# Minibinder changes against a putative pre-16S rRNA nuclease

A phenylalanine on one of the target's helices was the most distinctive residue of this site, its ring surrounded by binder side chains. The target was a putative pre-16S rRNA nuclease from Alphaproteobacteria, possibly a single domain of it, and the binder was a helical protein of 79 residues. All structures were modelled, and every verdict on binding was computed from those models rather than measured.

Target sequence: MAIVSIEEFKQKLNGTSRLLALDIGTKTIGVAFGAILTGTVSPLKVINRKKMAIDAAQLKDYMDQYSCEGLVVGWPLNVDGTEGPRCQGVRDVMLELLKHIPDVPVVFFDERFSTHKAEKFMIEEVDYSRAKRGQIVDKMAAQVILQEFLELEMGISHIDQGGYR

Starting binder: MTEEEKKIEEMTAKEAVEVAREKARKLGKKNIDEKTKMYIKMAVTFRNMLAATDDPEEIEELREFAKKLAMRAVKRLSQ

Predicted starting complex, target first:
Amino acid sequence: MAIVSIEEFKQKLNGTSRLLALDIGTKTIGVAFGAILTGTVSPLKVINRKKMAIDAAQLKDYMDQYSCEGLVVGWPLNVDGTEGPRCQGVRDVMLELLKHIPDVPVVFFDERFSTHKAEKFMIEEVDYSRAKRGQIVDKMAAQVILQEFLELEMGISHIDQGGYR
Amino acid sequence: MTEEEKKIEEMTAKEAVEVAREKARKLGKKNIDEKTKMYIKMAVTFRNMLAATDDPEEIEELREFAKKLAMRAVKRLSQ
């Protein structure tokens, strides 16, 4: 079964695994790449959503290009921890995408505060002069999701350069 | 402005981010407050975004912000 628990997801991975993260929105899908071996995380693309078959083909191309062995998908819970329409939308999109992409484990990752912390930081500490903040947040969201997943669930820190076993 | 800050100001954004990371690594994560960790995290994030953008104005802004945040981190790590 493709959609799995965090524990099952981690059990299917190893120190050389490569991951993509998805930030699925109503109009876009943010995509980021991560390599467990190096602890690196890089944003790849913000896909402008069109039809599901077209969107899935683009995602499949990234998955093949980067040898993706798992997907980390942002789970946009309400602030109070409840599921809302955005979570149902993400689930519906993922179930349809799974019909068209390689069969890899997929985990939903709670993003409630990681993307909000990044946005708040942008407002307080970085002086983007226009609507540019929104565009930058959209481009960083998948990367932030993947960075948080690696740090919280895999023990990989952007500060440390130490290895794993 | 300290001598270390002057050296960092002459660096590229990538170099400045690595200086901040190495200084933080030497101190250890448990000895670094959350705000300083956030400066480093966001500096790394902006540096990584440079690979995903080809807009010259955005590139310059990302470099400027990554370097600025790295310098703030180093200043806090030096106190």
């Amino acid at each position: 079964m493709a959609i799995v628990s965090i524990e099952e997801f981690k059990q299917k991975l190893n120190g050389t695994s490569r991951l993509l993260a998805l930030d699925i929105g109503t109009k876009t899908i943010g995509v980021a790449f991560g390599a467990i071996l190096t602890g690196t995380v890089s944003p790849l693309k913000v896909i402008n959503r069109k039809k599901m078959a077209i969107d899935a083909a683009q995602l499949k191309d990234y998955m093949d290009q980067y040898s993706c062995e798992g997907l980390v998908v942002g789970w946009p819970l309400n602030v109070d921890g409840t599921e809302g329409p955005r979570c149902q939308g993400v689930r519906d999109v993922m179930l349809e995408l799974l019909k068209h992409i390689p069969d890899v484990p997929v985990v939903f990752f709670d993003e409630r505060f990681s993307t909000h912390k990044a946005e708040k930081f942008m407002i307080e500490e970085v002086d983007y002069s226009r609507a540019k903040r929104g565009q930058i947040v959209d481009k960083m969201a998948a990367q932030v999701i993947l960075q948080e997943f690696l740090e919280l669930e895999m023990g990989i820190s952007h500060i440390d350069q130490g290895g794993y076993r | 402005m300290t001598e270390e800050e002057k050296k960092i100001e002459e660096m590229t954004a990538k170099e400045a981010v690595e200086v901040a990371r190495e200084k933080a690594r030497k101190l250890g994560k448990k000895n670094i407050d959350e705000k300083t960790k956030m400066y480093i995290k966001m500096a790394v994030t902006f540096r990584n975004m440079l690979a995903a953008t080809d807009d010259p104005e955005e590139i310059e802004e990302l470099r400027e912000f990554a370097k600025k945040l790295a310098m703030r981190a180093v200043k806090r790590l030096s106190q």

That phenylalanine, Phe121, was met by the binder's Met38, Tyr39, Met42 and Leu69. The binder's third helix ran across the site, from the target's Lys117 and Glu125, past Met140 and Gln143, to a strand bearing Val41 and Pro43. The fourth helix lay against the target's Val126 and Ile136, while the second reached its loop around His158. A script chose the changes, and each mutant was made from the running best and compared with it.

1. Changing binder lysine 37 to tyrosine, in the third helix, raised computed binding. The lysine had only grazed the target's His158 and Ile159. The tyrosine lay against Ile159 and Glu151 and formed hydrogen bonds with Glu151 and the backbone of His158. A broad ring with a polar tip probably suited this mixed surface better than a flexible charged chain. Nearby, binder Lys29 switched its salt bridge from the target's Asp160 to Glu151, and binder Glu34 paired with the target's Lys117. This mutant became the running best.

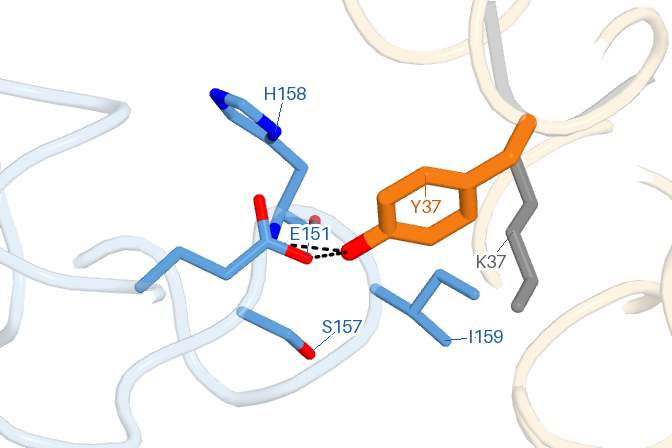
Lysine 37 to tyrosine beside the target's Glu151, Ser157, His158 and Ile159, with the old side chain in gray, the new one in orange and target residues in blue. Each close-up shows one of several predicted models, with close polar atoms joined by dashes; the text goes by what most predictions agree on, which may be fewer bonds.

2. With binder methionine 42 changed to leucine, predicted affinity stayed about level. From the third helix, the methionine had reached the target's Ala118, Phe121 and Met140, whereas the shorter leucine met only Phe121. Binder Lys35 picked up contact with Phe121 and binder Leu62 with Ile136, which may have offset the loss. The running best kept its methionine.

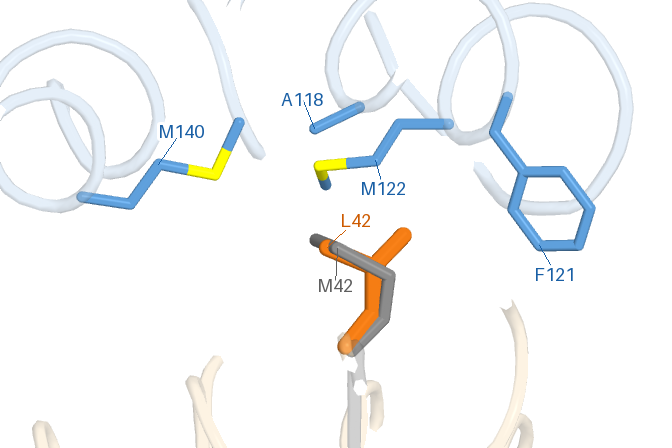
Methionine 42 to leucine, with the target's Ala118, Phe121, Met122 and Met140.

3. A mutant combining arginine 47 to proline and phenylalanine 65 to glutamine came out behind in the prediction. In the binder's third helix, Arg47 had held no lasting contact, and the proline touched the target's Tyr164. In the fourth, the glutamine rested on the target's Val126 and Tyr128 as the phenylalanine had. Binder Asn48 lost its hydrogen bond to Gln143. Proline tends to disrupt a helix, and glutamine offers less nonpolar surface than phenylalanine, so either could have been responsible. Neither was kept.

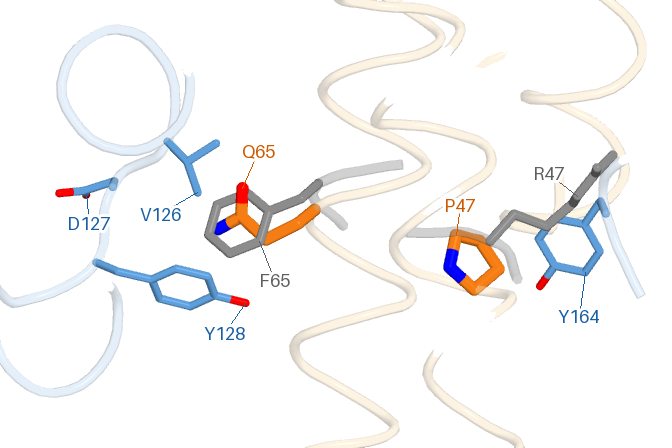
Arginine 47 to proline and phenylalanine 65 to glutamine, with the target's Val126, Asp127, Tyr128 and Tyr164.

4. The calculation disfavored changing binder asparagine 48 to histidine. This third-helix asparagine had bridged the target's strand and helix, hydrogen bonding to both the Val41 backbone and Gln143. Histidine kept the bond to Val41 and leaned on that residue, but gave up Gln143. The compact amide may have fitted the gap better than a ring. The lost bond was probably not the whole explanation, since mutant 2 had lost it without a clear cost. Asparagine stayed.

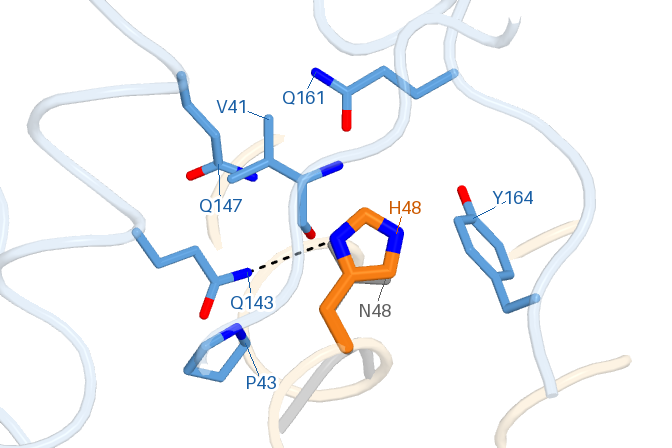
Asparagine 48 to histidine, with the target's Val41, Pro43, Gln143, Gln147, Gln161 and Tyr164.

5. Binder alanine 24 to valine, in the second helix, had an essentially neutral predicted effect. The alanine had touched the target's Ile159, and the valine touched Asp160 instead, while binder Lys41 shifted from His158 to Ile159. The added bulk seemed only to rearrange contacts along this target loop, and the change was not carried forward.

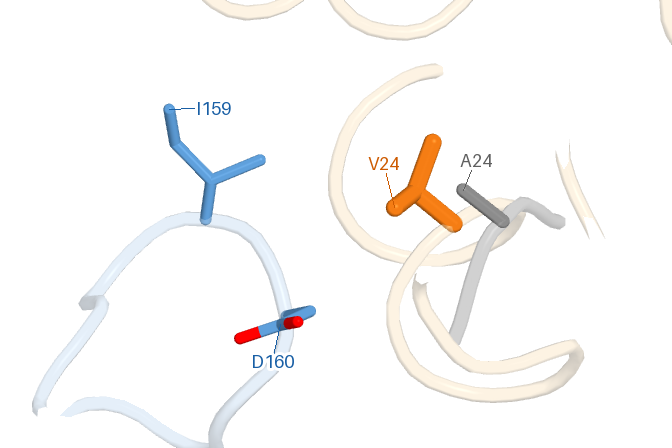
Alanine 24 to valine, next to the target's Ile159 and Asp160.

6. Predicted affinity rose when binder threonine 45 was changed to valine. In the middle of the third helix, the threonine had sat against the target's Met140 and Gln143. Valine stayed against Gln143, and its backbone formed a hydrogen bond with that residue. The two side chains have nearly the same shape, but valine has a methyl in place of the hydroxyl, so it may have been easier to shield from water here. Binder Lys41 also gained a backbone hydrogen bond to the target's His158. Val45 joined Tyr37 in the running best.

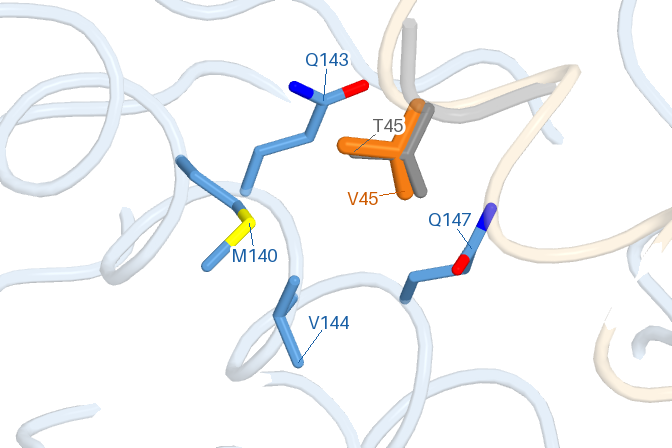
Threonine 45 to valine, facing the target's Met140, Gln143, Val144 and Gln147.

7. Changing binder tyrosine 37 back to lysine sent computed binding down. The tyrosine had been hydrogen bonded to the target's Glu151 and Ser157, with its ring against Glu151, His158 and Ile159. The lysine merely brushed Ile159. Binder Lys29 and Ile40 gained contacts with the same loop but apparently could not replace the ring. This agreed with mutant 1, and the tyrosine was retained.

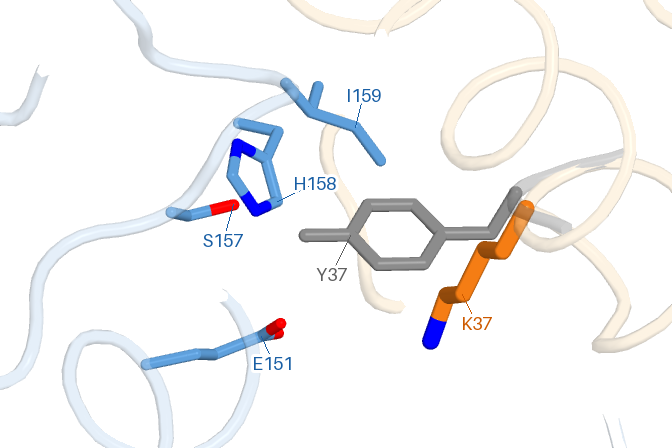
Tyrosine 37 to lysine, with the target's Glu151, Ser157, His158 and Ile159.

8. Alanine 52 to arginine, together with methionine 71 to isoleucine, came out ahead in the prediction. At the end of the binder's third helix, the alanine had simply touched the target's Pro43. Arginine kept that contact and added a hydrogen bond to the Pro43 backbone, a natural partner for a long hydrogen-bond donor. Position 71, in the fourth helix, had no stable target contact with either residue. The contacts pointed to the arginine, although this mutant could not separate the two changes. Both entered the running best.

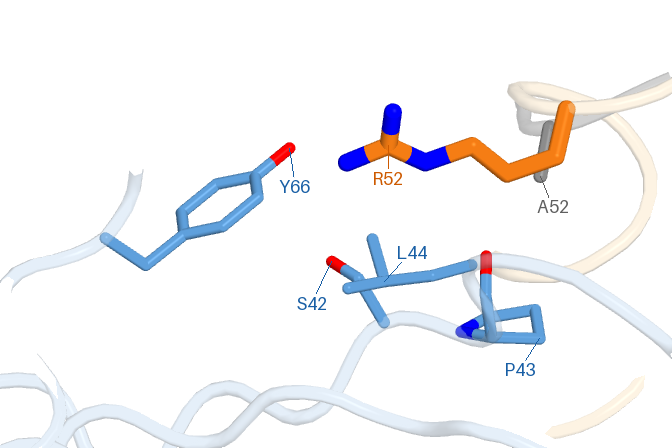
Alanine 52 to arginine, near the target's Ser42, Pro43, Leu44 and Tyr66.

9. Predicted affinity fell sharply with binder valine 45 to threonine and arginine 52 to alanine. The threonine touched the target's Met140 and hydrogen bonded to Gln147, but the contacts with Gln143 were gone. The alanine still met Pro43 without bonding to its backbone. Binder Met49 also lost Pro43, and binder Lys35 lost its salt bridge with Glu125. The cost could not be divided between the reversals, but Ile71, still present, did not make up for them. Both were discarded.

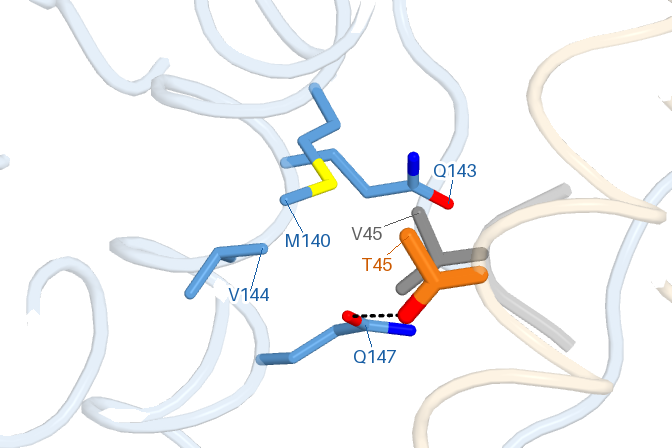
Valine 45 to threonine, with the target's Met140, Gln143, Val144 and Gln147.

10. For binder methionine 49 to leucine, the predicted effect was negative. This third-helix methionine had stretched between the target's Pro43 on the strand and Ile136, Lys139 and Met140 on the helix. Leucine held only Pro43 and Lys139, and binder Phe46 lost Ile136 as well. A long, unbranched side chain seemed better able to reach the nonpolar residues here, and the methionine remained.

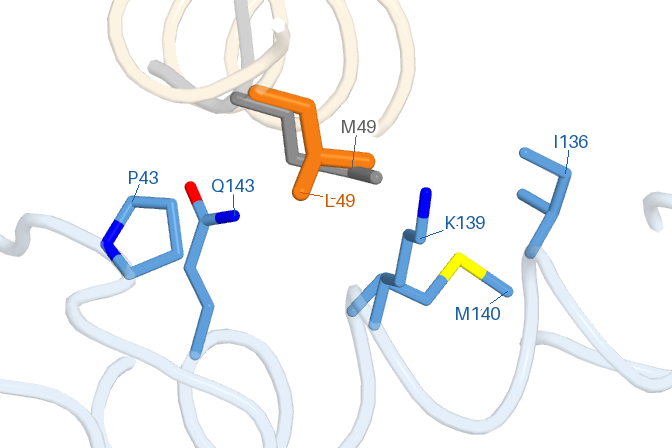
Methionine 49 to leucine, among the target's Pro43, Ile136, Lys139, Met140 and Gln143.

11. The pairing of binder tyrosine 39 to tryptophan with valine 45 to threonine was strongly disfavored by the calculation. Tryptophan, in the third helix, still covered the target's Phe121 and Glu125 but lacked the tyrosine's hydrogen bond to Glu125. Threonine again bonded to Gln147, while the backbone bond to Gln143 disappeared. Binder Tyr37 also stopped resting against Glu151 and His158. Mutant 6 suggested that threonine accounted for part of the drop, but tryptophan was never tried alone. The running best was unchanged.

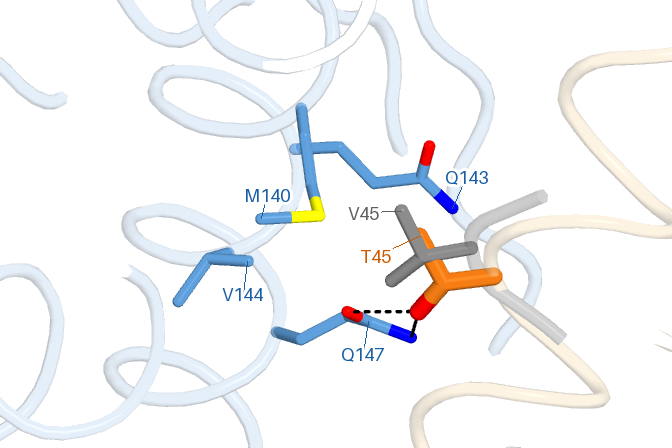
Valine 45 to threonine, beside the target's Met140, Gln143, Val144 and Gln147.

12. Computed binding went down steeply on changing binder methionine 38 to isoleucine. Early in the third helix, the methionine had lain across the target's Lys117, Ala118 and Phe121. Isoleucine, shorter and branched close to the backbone, reached only Phe121. Farther away, binder Met49 and Glu58 lost Ile136, and binder Glu61 traded its salt bridge with Arg130 for one with Lys132. The poorer local fit may therefore have shifted the wider interface. The change was dropped.

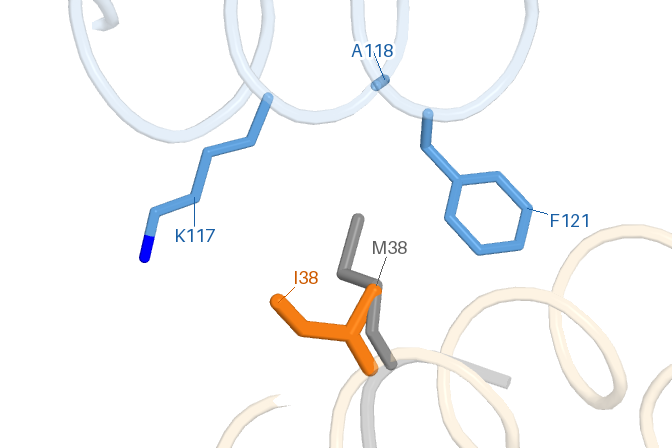
Methionine 38 to isoleucine, against the target's Lys117, Ala118 and Phe121.

13. With arginine 21 to lysine and arginine 52 to valine, the binder came out behind in the prediction. In the second helix, Arg21 had lain along the target's Ile159 and Gln161 and bonded to the Ile159 backbone. Lysine kept only a hydrogen bond, now to the Gln161 backbone. Valine at 52 touched the target's Pro43 and Leu44, but its side chain could not hydrogen bond. Either loss could have mattered, and both arginines were kept.

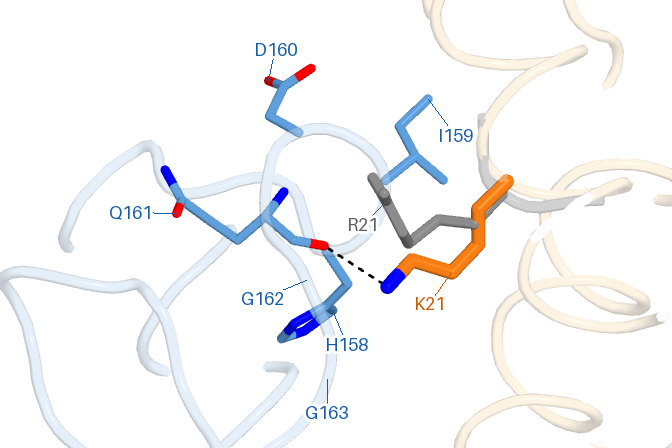
Arginine 21 to lysine, along the target's loop from His158 to Gly163.

14. Binder glutamate 22 to lysine left computed binding much as it was. Neither residue made a persistent target contact from this second-helix position, which probably explained why reversing the charge mattered so little. The neighboring Arg21 only adjusted its hold on the target's loop, gaining a bond to the His158 backbone. Glutamate stayed.

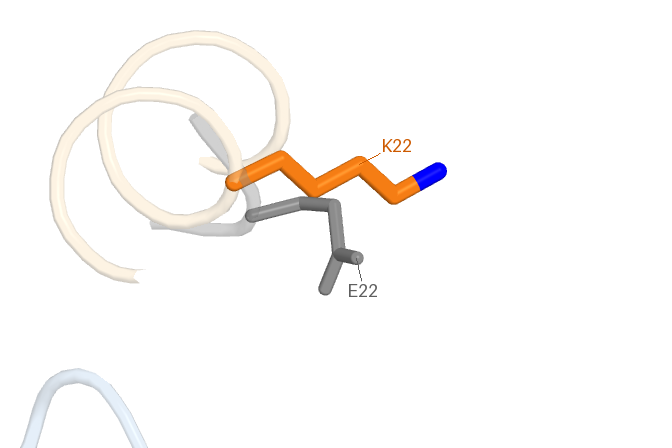
Glutamate 22 to lysine, with no target residue close enough to be drawn.

15. Changing binder threonine 53 to serine made no real difference to predicted affinity. The position lay in the loop after the third helix, and neither side chain engaged the target steadily. Binder Lys68 gained a hydrogen bond to the backbone of the target's Glu125, with no evident benefit. The change was not adopted.

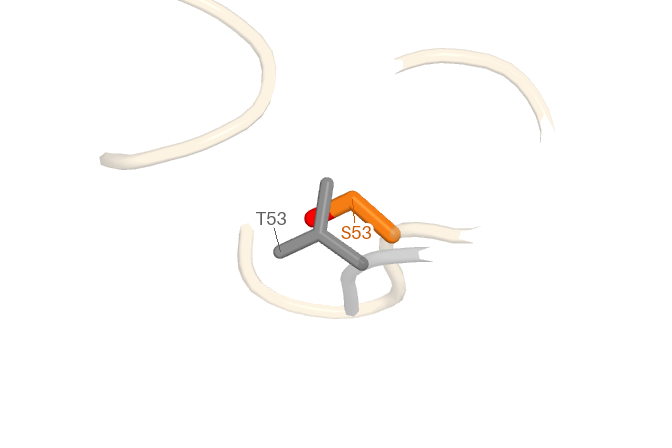
Threonine 53 to serine, with no target residue near enough to be shown.

16. Binder arginine 52 to glutamate lowered predicted affinity. Glutamate still touched the target's Pro43, but a carboxylate cannot donate a hydrogen bond to a backbone carbonyl, and that bond was lost. Binder Met49 and Glu58 also lost Ile136, and Glu61 lost its salt bridge with Arg130. As a lone change, this supported a role for the arginine, and it fitted the mutants with alanine or valine here, which lacked the same bond. Arg52 was retained.

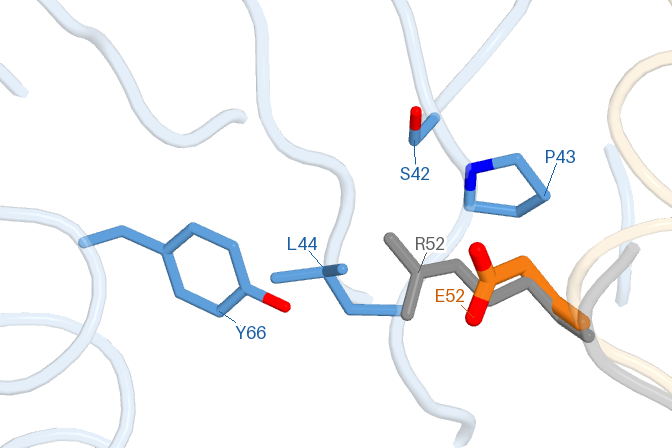
Arginine 52 to glutamate, near the target's Ser42, Pro43, Leu44 and Tyr66.

The best design overall was mutant 8, carrying lysine 37 to tyrosine, threonine 45 to valine, alanine 52 to arginine and methionine 71 to isoleucine. It came out far ahead of the starting binder in the prediction, and its interface was modelled with confidence.

Final binder: MTEEEKKIEEMTAKEAVEVAREKARKLGKKNIDEKTYMYIKMAVVFRNMLARTDDPEEIEELREFAKKLAIRAVKRLSQ

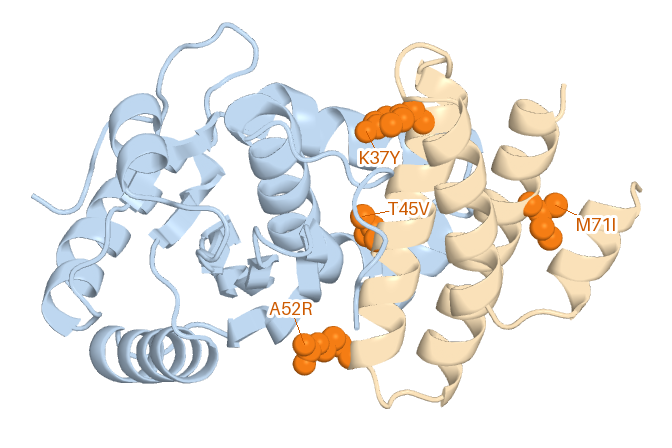
The whole final complex, with the target in pale blue, the binder in pale orange and the side chains that differ from the start as orange spheres.

For this target, the predictions favored an interface carried mainly by the binder's third helix. They favored long, flexible nonpolar side chains at positions 38 and 49, with one methionine spanning the target's Lys117, Ala118 and Phe121 and the other reaching from Pro43 to Ile136 and Met140. Position 42 tolerated either methionine or leucine. At 45, facing Gln143, valine was preferred to its polar counterpart threonine.

Around that core, the predictions favored side chains that combined close contact with hydrogen bonding: tyrosine at 37 for the target's Glu151 and the loop from Ser157 to Ile159, asparagine at 48 between Val41 and Gln143, and arginine at 52 for the Pro43 backbone. Binder Arg21, Tyr39 and Phe65 also appeared worth keeping, though each was changed only alongside another residue. The changes at 22, 24 and 53 mattered little, and the contribution of Ile71 remained unknown.

The calculation argued against shorter, branched replacements for the methionines at 38 and 49, and against lysine at 37, threonine at 45, histidine at 48 and glutamate at 52. Proline within the third helix was also suspect, though it was never tested alone.